The starting design is a 71-residue minibinder with three helices, modelled against the translationally-controlled tumor protein homolog from Aspergillus.

Target sequence: MIIYKDIISGDEVLSDTYNIKTVDGVLYECDCRKYLKKTNEDFELEGANPSAEGGDDEGGAEGGEVMVHDIEDQFRLVWLKAEDGAKPPKDAFKGHLKTYMKKVLKALQDKGAPDETINEFKKGAPAAVNKILKNYDNYDVLMGESMDGDAMHILIDFREDGVTPYATLWKHGLEEMKV

Starting binder: SNMSKEEKEAFFEEQVEKLRELAEEGKAKGFSEEEIINALESMPFPNKDWDMHQAVLWLKAKMEVIRELRQ

The binder's third helix forms most of the interface. Its Met52 nestles among target Leu80, Pro88, Ala92, Phe93, His96 and His153, while its Val56, Leu59, Lys60 and Met63 cover a hydrophobic patch around target Leu80 and Met147. Binder Phe45 reaches from a loop to target Lys81, Ala82, Lys87 and Pro88, and binder Lys8 and His53 make polar contacts with target Asp150. All structures and binding effects described here are computed, and confirming them would take experiments.

Step 1 changes binder Met52 to Phe and Lys60 to Leu, and predicted affinity decreases sharply. The variant cannot be placed reliably on the target, so its contacts are unknown. A rigid ring may fit poorly where flexible methionine sat, but Lys60, which lay against target Met147, changes too.

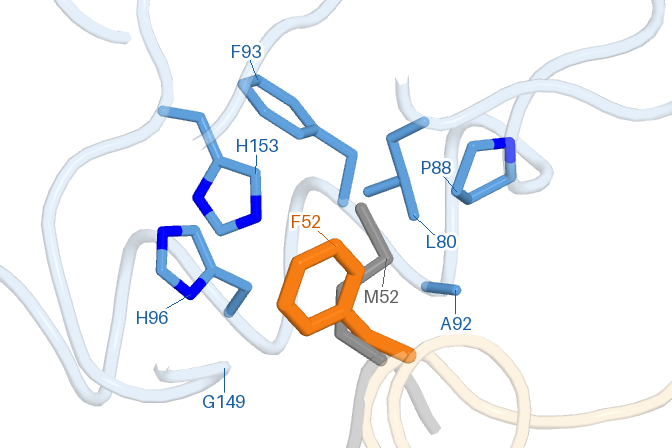
Binder Met52 to Phe near target Leu80, Phe93 and His96, with the old side chain gray, the new one orange and target residues blue. Dashes in these pictures mark polar contacts in a single prediction; the description keeps to bonds found in a majority of the models.

In step 2, binder Leu59 to Asp is predicted to be strongly deleterious. Leucine rested against target Leu80, and the variant has no dependable binding geometry. Putting a carboxylate beside a hydrophobic side chain probably costs hydration and returns little.

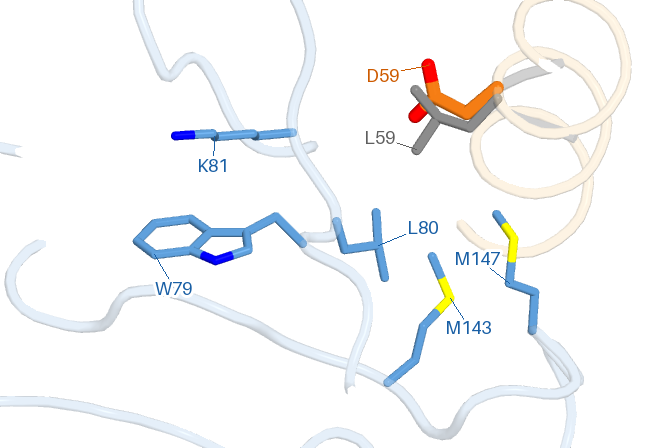
Binder Leu59 to Asp, overlaid on the earlier pose near target Leu80 and Met147.

Step 3 pairs binder Leu59 to His with Lys60 to Ala and gives a much poorer predicted binder. The original residues touched target Leu80 and Met147 respectively, and the new arrangement is uncertain. Either a polar ring or a shortened side chain could leave this patch less well covered.

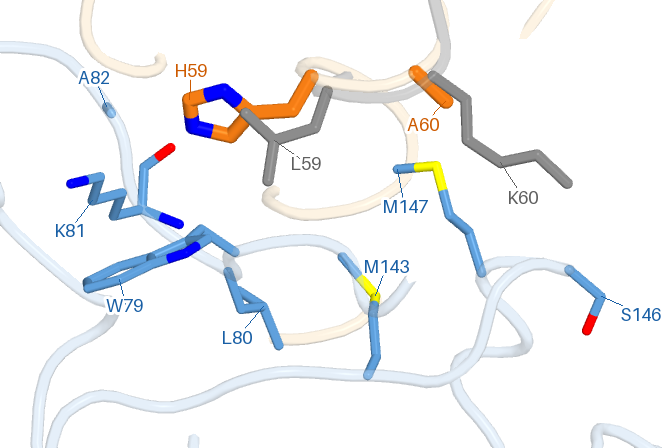
Binder Leu59 to His and Lys60 to Ala, overlaid on the earlier pose near target Leu80, Ser146 and Met147.

With binder Glu41 to Asn and Asp51 to Leu in step 4, predicted affinity decreases greatly. Before and after, these positions only graze target Glu83 and Ala92 respectively. Both edits remove a negative charge, but the contacts do not explain the loss.

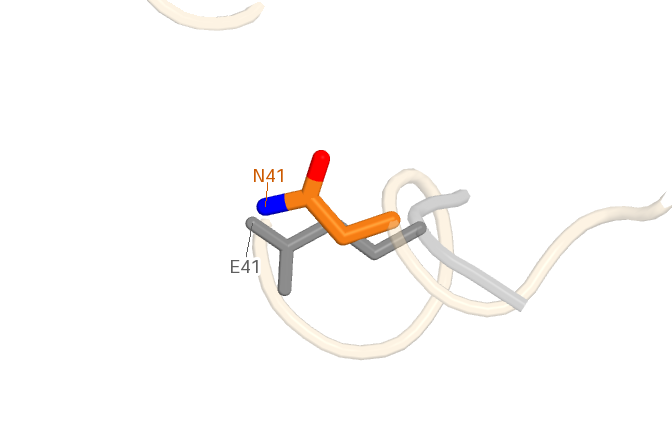
Binder Glu41 to Asn, with no target residue close enough to draw.

Step 5, binder Ile66 to Val, is predicted to be neutral. Neither side chain keeps in contact with the target, which may be why losing a carbon matters little. Elsewhere, binder Lys60 gains a hydrogen bond to the backbone of target Ser146, without evident benefit. The starting design remains the current lead.

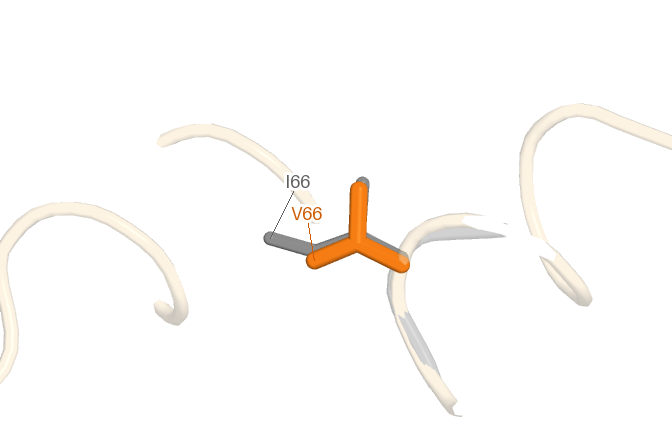
Binder Ile66 to Val, with no target residue near enough to show.

Binder Met52 to Tyr, in step 6, makes a far poorer predicted binder, with no trustworthy placement on the target. This time the edit at 52 stands alone. Together with the Phe variant, it suggests that the pocket between target Leu80, Phe93 and His96 accepts a slender, bendable chain more readily than an aromatic ring.

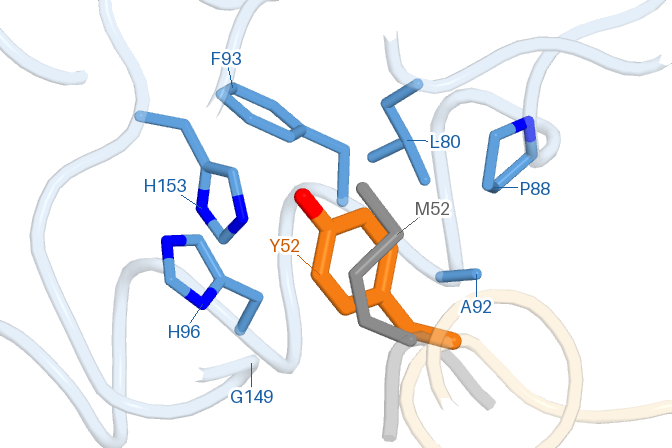
Binder Met52 to Tyr among target Leu80, Phe93, His96 and His153.

Step 7 combines binder Phe45 to Tyr with Leu59 to His and is predicted to be highly deleterious. Both edits add polarity, one beside target Lys81 and Pro88 and the other against target Leu80, and how the variant sits is unclear. Since His59 also featured in an earlier large loss, the tyrosine cannot be judged separately.

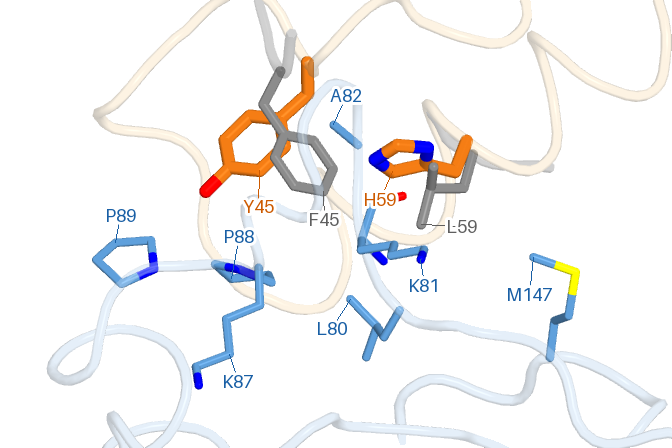
Binder Phe45 to Tyr and Leu59 to His, overlaid on the earlier pose near target Leu80, Lys81 and Pro88.

In step 8, binder Met43 to Glu and Lys60 to Ala decrease predicted affinity. Ala60 still reaches target Met147, but position 43 loses its backbone-to-backbone hydrogen bond with target Glu83 and now just brushes that residue and target Ala82. Repulsion between the glutamates could be responsible, although removing the lysine may contribute.

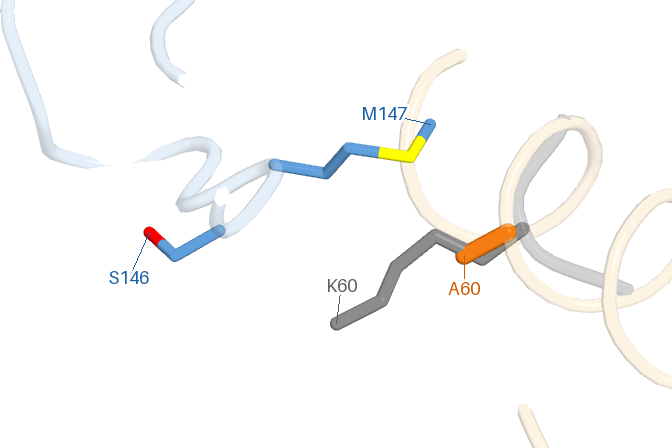
Binder Lys60 to Ala beside target Ser146 and Met147.

Step 9 changes binder Asp51 to Tyr and Trp58 to Ile, yielding a much poorer predicted binder. The old residues had only glancing contact with target Ala92 and Ala82 respectively, and the variant's position is unresolved. Such light contacts explain little, though either residue might help shape the binder itself.

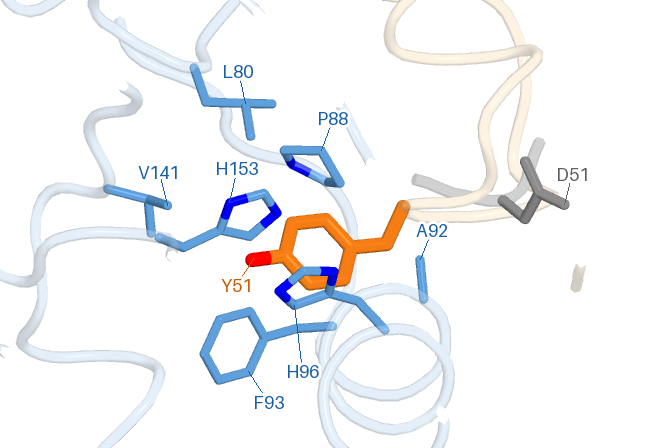
Binder Asp51 to Tyr, overlaid on the earlier pose near target Ala92, Phe93 and His96.

Binder Glu41 to Asp and Arg70 to Glu, in step 10, decrease predicted affinity steeply. Position 41 still skims target Glu83, while position 70 loses its salt bridge to the target's own Glu41. Reversing that charge is a plausible cause, but the shorter acid at binder position 41 may also matter.

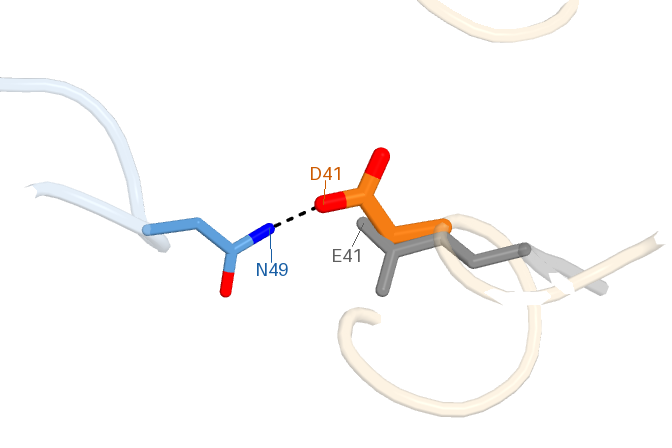
Binder Glu41 to Asp near target Asn49.

Step 11 introduces binder Lys8 to Tyr and Ser42 to Tyr, a pair predicted to be severely deleterious. No reliable complex emerges. Tyrosine cannot replace the salt bridge from Lys8 to target Asp150, and it adds considerable bulk where Ser42 lightly met target Glu83. Either could account for the loss.

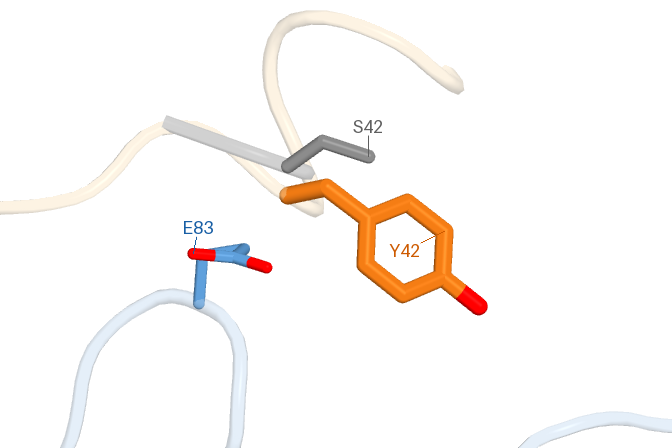
Binder Ser42 to Tyr, overlaid on the earlier pose beside target Glu83.

In step 12, binder Asn2 to Ser leaves predicted affinity essentially unchanged. A faint contact with target Thr99 disappears, suggesting that this side chain near the binder's N-terminus contributes little.

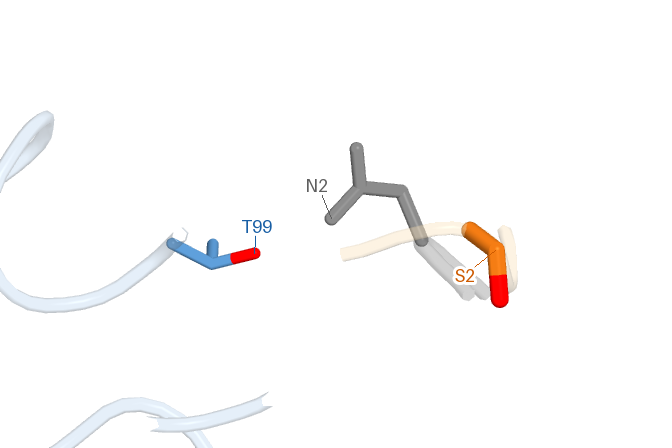
Binder Asn2 to Ser near target Thr99.

Step 13, binder Phe45 to Met, is predicted to be strongly deleterious. The ring lay against target Lys81, Ala82, Lys87 and Pro88, and without it the binding mode becomes uncertain. Methionine is also hydrophobic, so this loop probably favors the broad, flat shape of phenylalanine. The current lead is still the starting design.

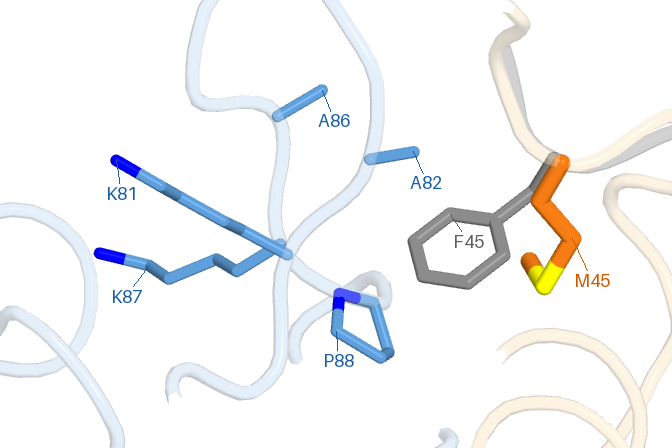
Binder Phe45 to Met, overlaid on the earlier pose near target Lys81, Ala82, Lys87 and Pro88.

Step 14 changes binder His53 to Asn and Met63 to Phe, and predicted affinity increases. Asn53 keeps the hydrogen bond to target Asp150 and the contact with target Gly149, although it no longer presses against Asp150 as histidine did. Phe63 meets target Met147, as its predecessor did. A compact amide may suit the polar site, and aromatic rings often pair well with methionine sulfur, but neither edit can be credited alone. Both are carried forward in the current lead.

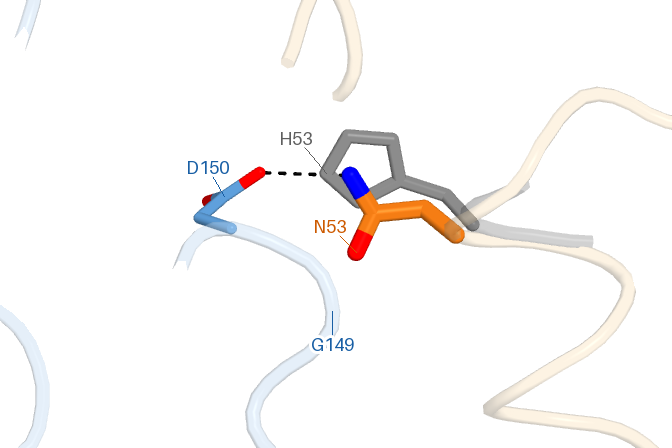
Binder His53 to Asn beside target Gly149 and Asp150.

On that background, binder Val56 to Ile in step 15 is predicted to be neutral. Both side chains contact target Leu80, Met143, Met147 and Gly149, so the site seems to have room for an extra carbon without rewarding it. The current lead keeps valine.

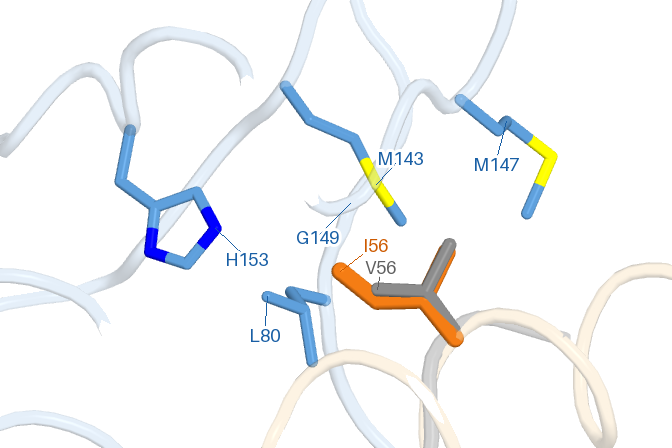
Binder Val56 to Ile among target Leu80, Met143, Met147 and Gly149.

Step 16, binder Ala55 to Tyr, gives a better predicted binder. Alanine scarcely reached target Pro88, whereas tyrosine lies against target Pro88, Pro89 and Ala92. Aromatic faces stack well on proline rings, so the gain likely comes from covering surface that alanine left open. The edit joins the current lead.

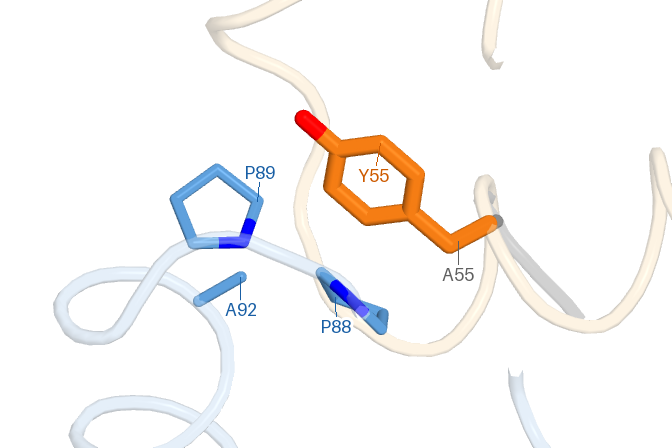
Binder Ala55 to Tyr beside target Pro88, Pro89 and Ala92.

The best design overall carries His53 to Asn, Ala55 to Tyr and Met63 to Phe. It is a far better predicted binder than the start, and its interface is modelled with confidence.

Final binder: SNMSKEEKEAFFEEQVEKLRELAEEGKAKGFSEEEIINALESMPFPNKDWDMNQYVLWLKAKFEVIRELRQ

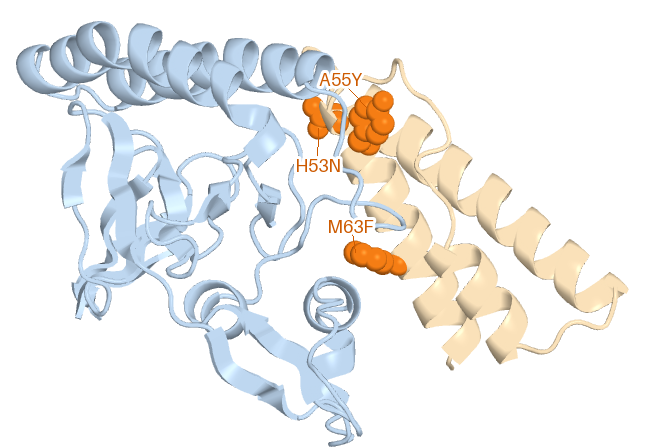
The whole final complex, with the target pale blue, the binder pale orange and the side chains that differ from the start as orange spheres.

For this target, the predictions favor a hydrophobic binder face with closely matched shapes. That means flexible Met52 in the pocket by target Phe93, flat Phe45 against the target loop from Lys81 to Pro88, nonpolar Leu59 on target Leu80, and Val or Ile at 56. Tyr55 extends this face over the target's prolines, and it is the only gain traced to a single edit. Phe63 on target Met147 and Asn53, hydrogen bonded to target Asp150, are favored as a pair.

Around that face, the best design keeps the salt bridge from binder Lys8 to target Asp150, and has hydrogen bonds from binder Lys60 to the backbone of target Ser146 and from the backbone of binder Ser1 to target Thr99. The predictions argue against aromatic rings at binder position 52, charged or polar residues at 59, and methionine at 45. Less directly, since these edits came in pairs, they discourage removing or reversing the charges of binder Lys8 and Arg70, and assuming that peripheral binder residues such as Glu41, Asp51 and Trp58 are free to change.